An asparagine on a helix of the target, an mRNA interferase from Actinomycetes, lay where CDR1 and CDR3 of the starting nanobody met, and both loops formed hydrogen bonds to it. All structures and binding effects described here were predicted by computation, and none was measured. Residues are numbered sequentially along each chain, not by an antibody scheme.

Target sequence: MRFHYGDVVWLDFDPSSSHEQCKRRPAVVVSNDSYNRYNNLVMVVPITSSREYPLHVNVGRIETEDGNLIQGWAEIEQLKSLDLEYRHATKAGQLGDEALERITNLVLGCLMNPTMRIERLA

Starting binder: EVQLVESGGGLVQPGRSLTLSCAASGFTIKYNIVGWYRQAPGKQRELVAAIGALGITYADSVKGRFTISRDNAKNSIYLQMNSLRPEDTALYYCAAFRVTLTGAAVYWGQGTQVTVSS

Predicted starting complex, target first:
């Protein structure tokens, strides 16, 4: 299954556990389509139902294709590179443009020092 | 429509203080790298201070004298400039680095002039 930038997915964060109910959690795909096409690993940010924090983005309401509702916070500091097929991922929906932009900018802000020079734009 | 509007520039004597403000509209600055740049006559535009979600960076020439801050509720950033020197004379710009679904860009304000002279 191919996953795209901004997809919201359900996945197993502990696929090796066989004794308890799988703790499937929602996550958003933050790696771009070119990367996802050529890599088995996909970069994702988990969505939780818990607290506000500077690196957490409210994702709003996401109605899944099967009629469920995902709400919560994307946790940027929990960015992971995961094999989504190994983790039994299924597409649940697509993140809204505004939330996706906010998440993307925060991820970049964690990867780049604010000293980056900007010589030519506009 | 994205806008960055600077205010607070002026003419001041060396050693005095000045506070610049930048109000953002059309996006929420909390999620972006935002900051202050300056351009003196005949020089290239240079970073003064920038603030991300958790981190702050200052140019070496202003460390200890200038303080950047952000007020997410007012969607604004500030630059407190203490111990001003003639070398701080420049047009000061508020800037935001944004990635949108159509591309990446730096958005600039119109600039506010700071002149430090005796």

Each trial edited the parent, the best design up to that point. Trial 1 made K30D, Y31L and F97Y. In the binder's CDR1, K30 had formed a salt bridge with target E52, and Y31 had rested on target V57, R102 and L106; F97 in CDR3 had covered target L108 and M112. The variant showed poorer predicted binding. It could not be placed reliably on the target, although an aspartate facing E52 would plausibly have turned attraction into repulsion.

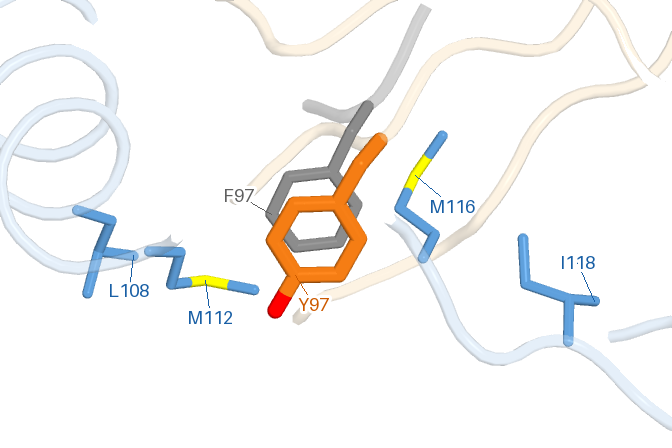
F97Y is shown near target L108, M112, M116 and I118, with the old side chain gray, the new one orange and the target residues blue. Only one of the repeated predictions is pictured each time, with dashes for its possible hydrogen bonds; the text follows the consensus of the predictions, so the two can differ.

Trial 2 paired Y31D with L101I. Besides the tyrosine, this replaced a CDR3 leucine that had nestled among target Y5, D97, L100 and E101, with a backbone hydrogen bond to E101. The predicted effect was to weaken binding. No dependable pose emerged; charge on a largely nonpolar patch, or isoleucine's branching near the backbone, may have been responsible.

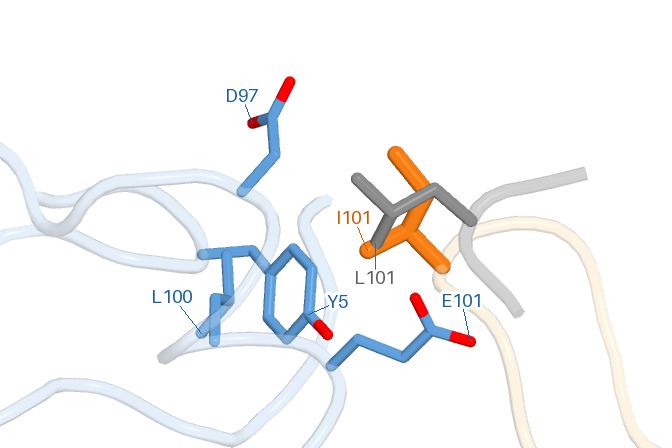
L101I is shown with target Y5, D97, L100 and E101.

Trial 3 introduced A105Y and V106Y in CDR3, where the alanine had made no lasting contact and the valine had leaned on target I118. Carrying both tyrosines, the binder was predicted to attach less firmly. Its position was uncertain, so crowding by the larger rings remained a conjecture.

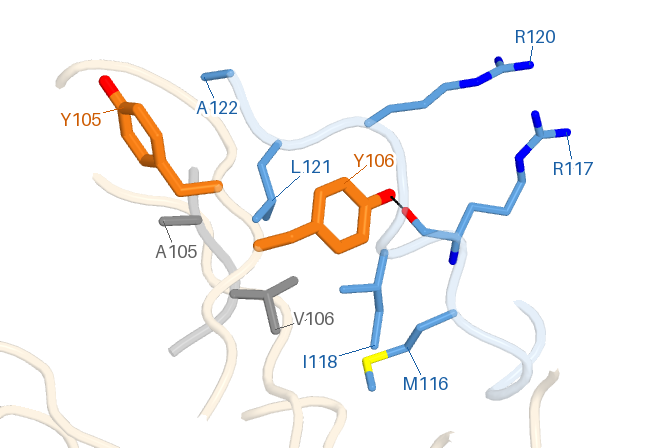
V106Y and A105Y are shown near target M116, R117, I118 and L121.

Trial 4 combined T28V, Y31G and L101H. Binder T28 in CDR1 had only grazed target R102, whereas the other two residues had been well packed. This variant showed poorer computed binding and had no trustworthy pose. Glycine removed the aromatic surface and histidine made a nonpolar contact more polar, either of which could have cost packing.

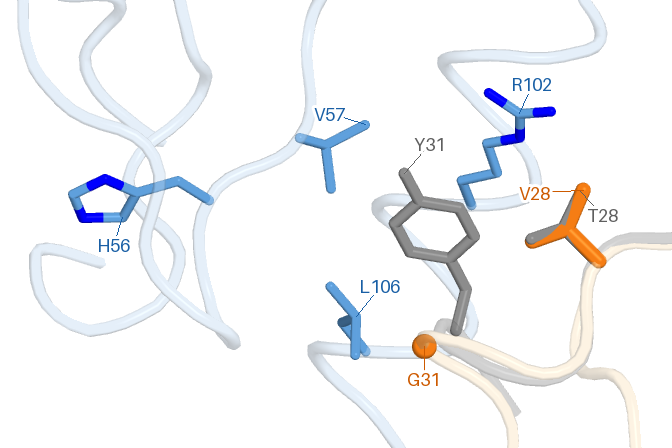
Y31G and T28V are overlaid on the parent's pose beside target H56, V57, R102 and L106.

Trial 5 made T28H and Y31A, changing the CDR1 residues that had adjoined target R102. Their effect on modelled binding was to weaken it. The placement was unresolved, but a methyl group probably could not fill the space left by the tyrosine ring.

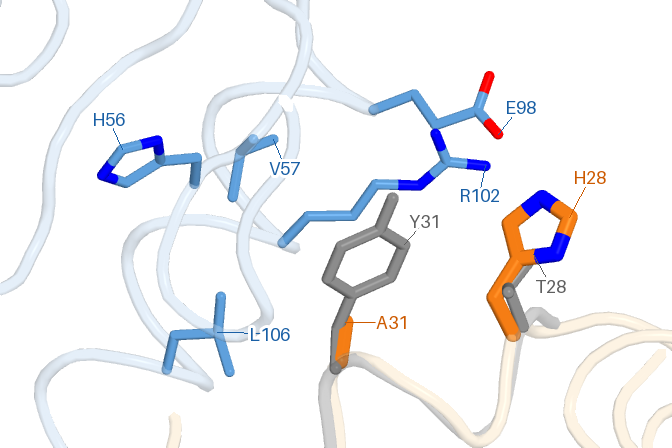
Y31A and T28H are overlaid on the parent's pose near target V57, R102 and L106.

Trial 6 tested Y31H and V106I, at the contacts with the target's V57 patch and I118, respectively. With these edits, the binder was expected to hold less firmly, and the starting design remained the parent. No reliable pose was obtained. The result suggested that a smaller, more polar ring was a poor substitute for tyrosine, though V106I may have contributed.

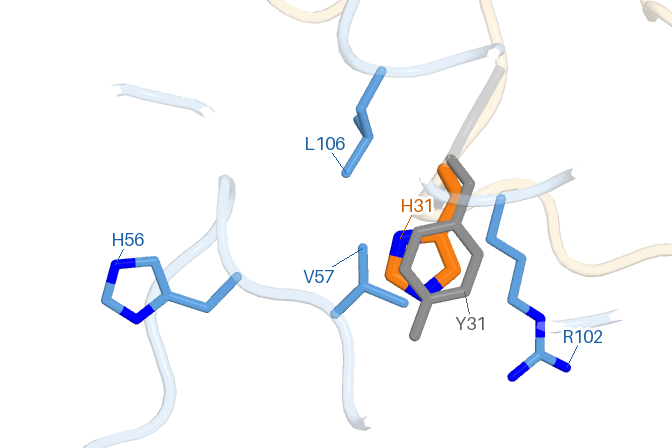
Y31H is overlaid on the parent's pose with target H56, V57, R102 and L106.

Trial 7 made N32H and I33T in CDR1. The asparagine had lain against target N105 and hydrogen-bonded to it, and the isoleucine had sat on target G109. The variant showed far better predicted binding and became the parent. H32 kept both interactions with N105, while T33 only brushed target G109 and P114. Binder L47 gained contact with target P114 and binder L54 with target Y53, while binder T57 lost target T115. The histidine ring may have fitted N105 better, or the smaller threonine may have let neighboring residues settle closer.

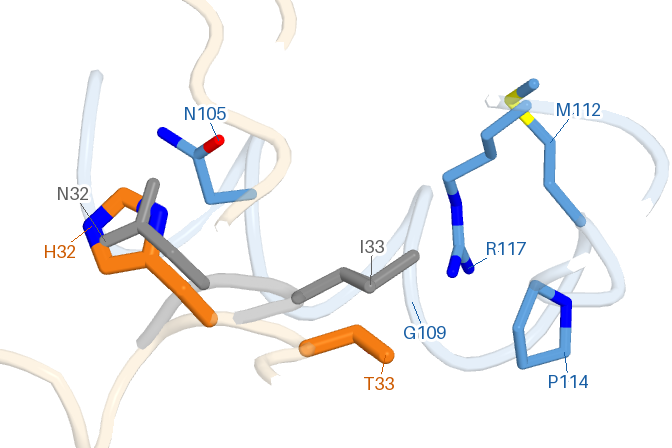
I33T and N32H are shown with target N105, G109 and P114.

Trial 8 introduced T28D, at the light contact with target R102, and G55N, at a CDR2 position with no persistent partner. Together they strengthened predicted binding and were carried forward. The contacts were unchanged and did not explain the gain, although the aspartate may have been attracted to the arginine at a distance.

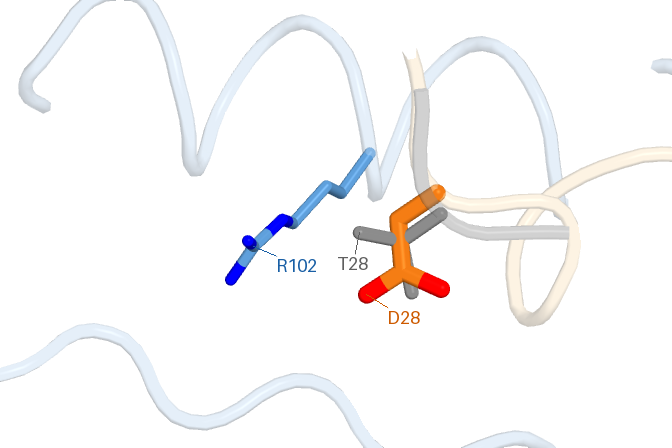
T28D is shown beside target R102.

Trial 9 combined H32Y, F97M and V99M. Binder H32 had engaged target N105, and F97 had covered target L108 and M112; V99 in CDR3 had touched L108 and made a backbone hydrogen bond to N105. So edited, the binder was predicted to attach far less firmly. Y32 still touched N105 but hydrogen-bonded to target E101 instead, M97 merely skimmed N105, and M99 preserved the valine's contacts. Binder A53 and L54 lost target L55 and Y53, respectively. The redirected hydrogen bond and reduced nonpolar packing were both plausible causes.

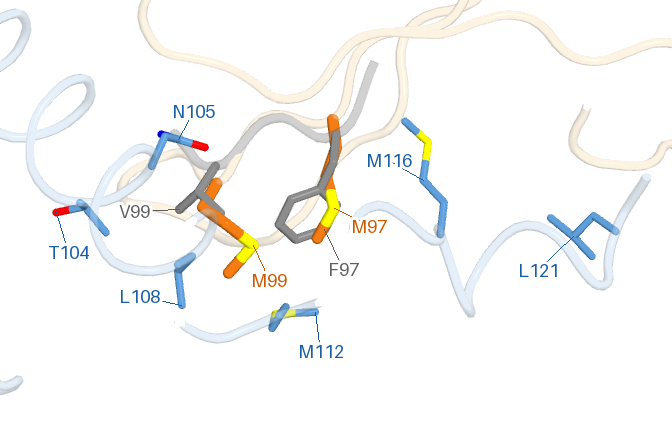
V99M and F97M are shown with target T104, N105, L108 and M112.

Trial 10 made K30S and R98H. The lysine had paired with target E52, and the CDR3 arginine had lightly touched target E101 and N105. The variant showed much poorer modelled binding. The salt bridge disappeared, leaving S30 grazing target L106 and H98 grazing N105. Binder F97 gained target L121, while binder A53 lost target L55. Removing positive charge near the target's glutamates was a likely cost.

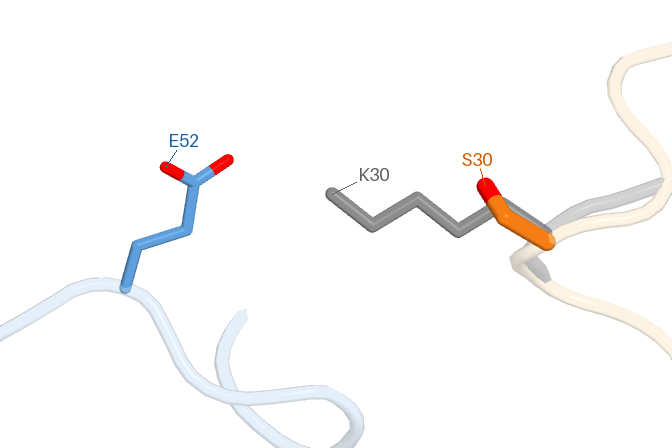
K30S is shown beside target E52.

Trial 11 shortened two threonines through T33S and T57S. The first had brushed target G109, and the second, in CDR2, had rested on target P114. The computed effect was weaker binding. Both serines kept those contacts, but binder L54 lost target Y53. The missing methyl groups may have helped to hold the loops in shape.

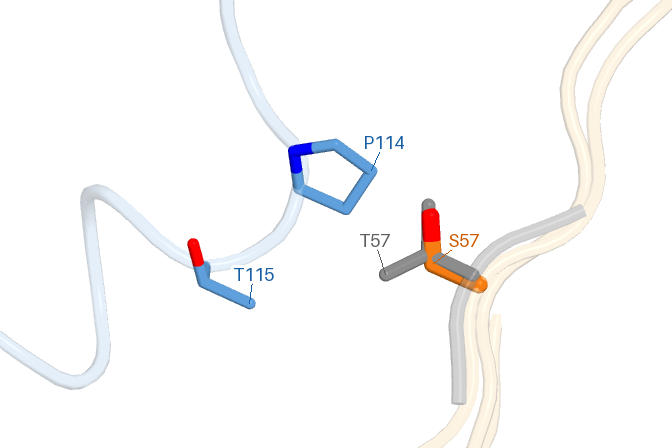
T57S is shown with target P114 and T115.

Trial 12 paired L54N with R98N. The CDR2 leucine had lain across target loop residues Y53, P54 and L55, while the arginine had only bordered the helix. Carrying the asparagines, the binder was predicted to attach much less firmly. No credible pose was found. A polar amide probably suited that hydrophobic loop poorly, though the lost charge could also have mattered.

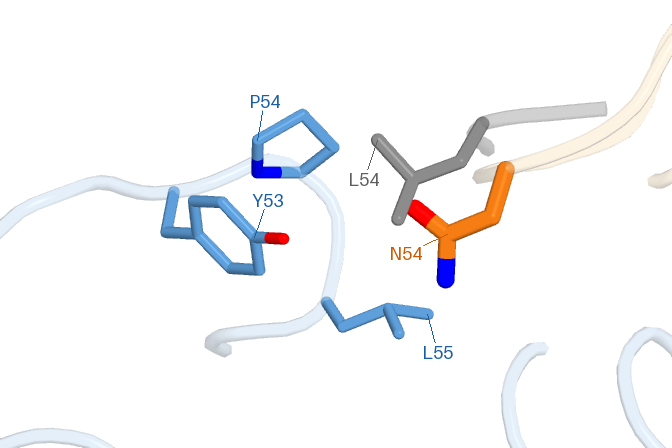
L54N is overlaid on the parent's pose against target Y53, P54 and L55.

Trial 13 made I56A, F97Y and V106M. Binder I56 in CDR2 had lacked a steady contact, F97 had covered target L108 and M112, and V106 had met target I118. The variant showed better predicted binding and became the parent. Y97 touched target N105, L108 and M112 only lightly, A56 and M106 had no stable partners, and binder L54 lost target Y53. However, binder Y31 gained a hydrogen bond between its backbone and that of target L106, and framework E46 formed a salt bridge with target R117. The benefit therefore seemed indirect, perhaps arising from a small change in seating.

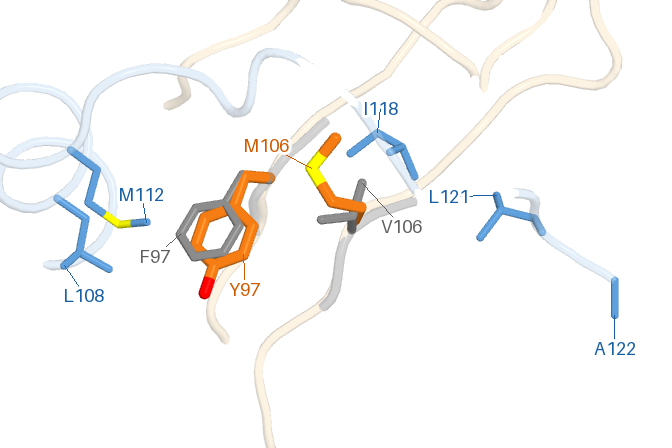
F97Y and V106M are shown with target L108, M112, I118 and L121.

Trial 14 combined H32G, T33D and A53F. Binder H32 had bonded to target N105, T33 had grazed target G109, and A53 in CDR2 had abutted target P54 and L55. The edits greatly weakened predicted binding. The pose shifted: D33 met target P114, R117 and I118, forming a salt bridge with R117, and F53 added target L106. Binder L47 and T57 engaged target T115, and binder N55 bonded to target N113. However, G32 made no steady contact, the K30 salt bridge broke, and binder Y31 lost target V57 and its backbone bond to L106. The new contacts apparently could not repay these losses in CDR1.

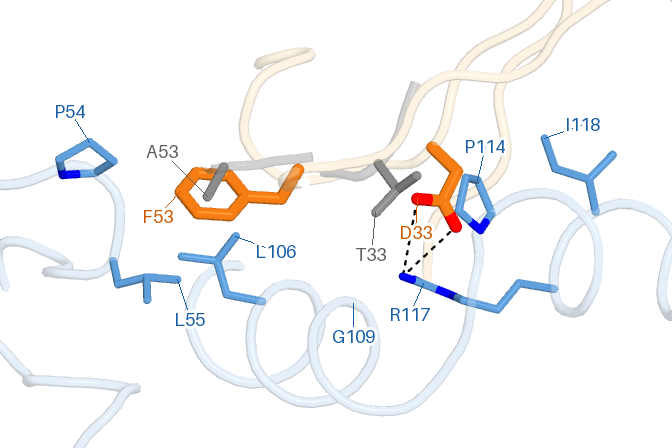
A53F and T33D are shown with target P54, L55, L106, P114 and R117.

Trial 15 made K30R and H32N, at the contacts with target E52 and N105. With this pair, the binder was expected to attach far less firmly. Arginine retained the salt bridge and asparagine retained the hydrogen bond and packing, so the contacts offered no explanation.

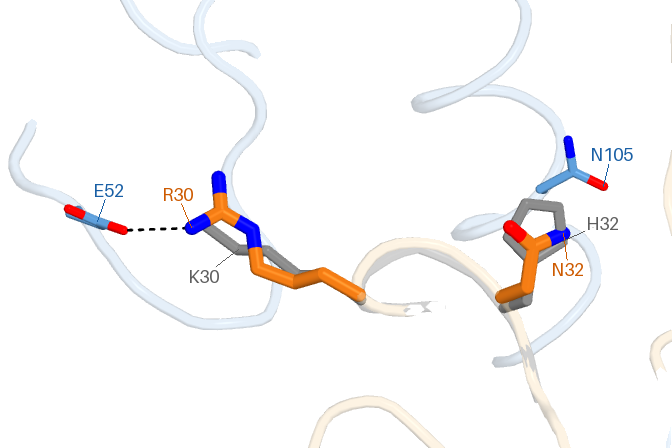
K30R and H32N are shown with target E52 and N105.

Trial 16 introduced Y31D, T33S and L101Y. Binder Y31 had occupied the patch around target L106, T33 had skimmed target G109, and L101 had filled the site beside target Y5 and L100. The variant showed far poorer computed binding and could not be positioned with confidence. Burying a charge at position 31 or crowding the leucine's site could each have been to blame.

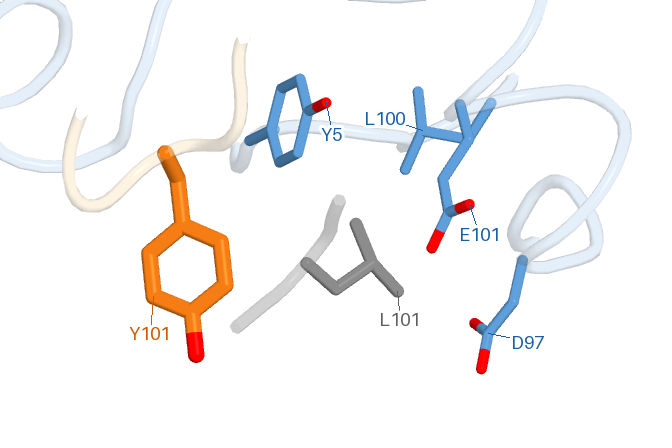
L101Y is overlaid on the parent's pose among target Y5, D97, L100 and E101.

Trial 17 paired H32N with T57S, where the parent had contacted target N105 and P114. The predicted effect was a large weakening of binding. N32 kept the N105 interactions, but S57 only brushed P114. In the framework, L47 gained target T115, while Y37 lost its hydrogen bond to the T115 backbone and E46 lost its salt bridge with target R117. Together with trials 7 and 15, this pointed toward histidine at position 32, although no variant isolated it.

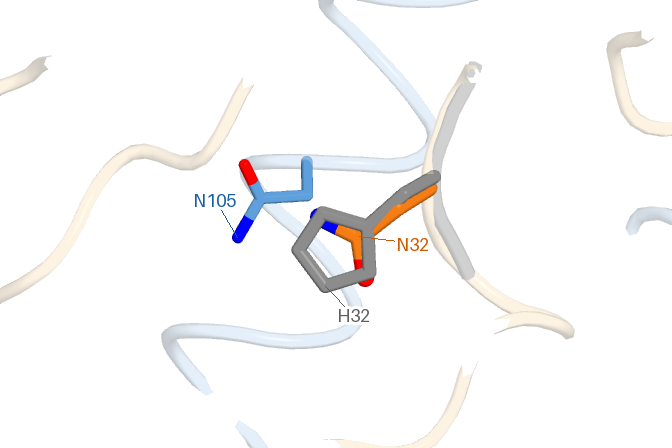
H32N is shown beside target N105.

Trial 18 made Y97F and V99I. The tyrosine had lightly touched target N105, L108 and M112, and the valine had engaged N105 and L108. Carrying these edits, the binder was predicted to hold much less firmly. Both positions kept their contacts, I99 added target T104, and binder L47 gained target T115. Yet binder Y31, Y37 and R45 lost their hydrogen bonds to the target backbone at L106, T115 and I118, respectively. The added bulk or missing hydroxyl may have disturbed the wider fit.

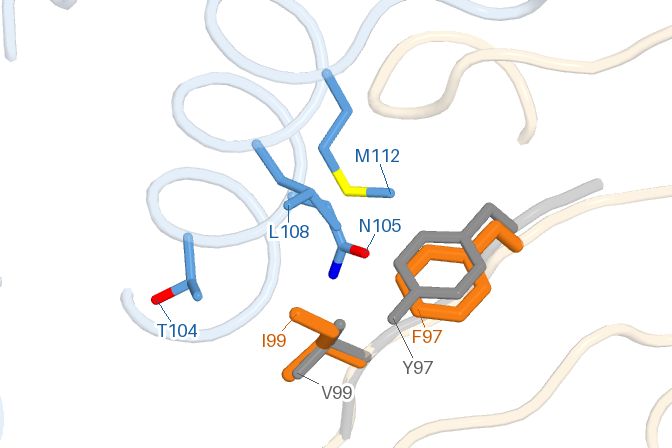
V99I and Y97F are shown with target T104, N105, L108 and M112.

The best design was that of trial 13, with far better predicted binding than the start and a confidently modelled interface. It carried T28D, N32H, I33T, G55N, I56A, F97Y and V106M.

Final binder: EVQLVESGGGLVQPGRSLTLSCAASGFDIKYHTVGWYRQAPGKQRELVAAIGALNATYADSVKGRFTISRDNAKNSIYLQMNSLRPEDTALYYCAAYRVTLTGAAMYWGQGTQVTVSS

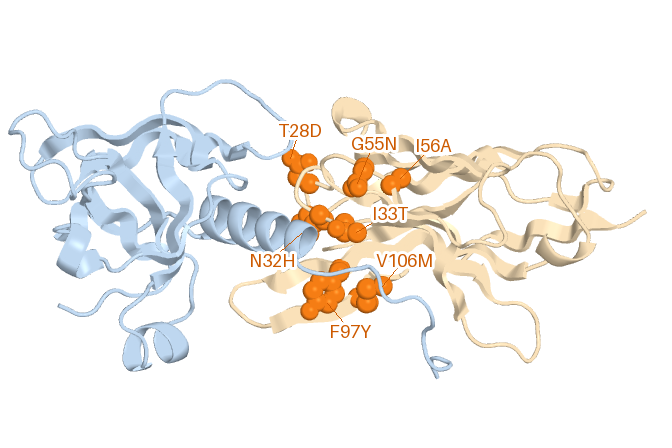
The final complex is shown with the target pale blue, the binder pale orange and the side chains that differ from the start as orange spheres.

Overall, the predictions favored a CDR1 with lysine at 30 facing target E52, tyrosine at 31 over target V57, R102 and L106, histidine at 32 against target N105, and threonine at 33. They favored nonpolar A53 and L54 on the target's P54 and L55, with binder A50 and T57 against target P114. In CDR3, the preferred combination was tyrosine at 97, a compact valine at 99 on target L108, and leucine at 101 beside target Y5 and L100. Framework Y37, R45, E46, L47 and W108 held the target segment from P114 to I118 through packing, backbone hydrogen bonds and a salt bridge.

Because edits always came in groups, these preferences remained inferences. The predictions disfavored variants that replaced binder Y31, H32 or L101, removed the positive charge at 30 or 98, made position 54 polar, or enlarged V99. They also disfavored extra local contacts gained at the expense of the CDR1 anchors or the hydrogen bonds to the target's backbone.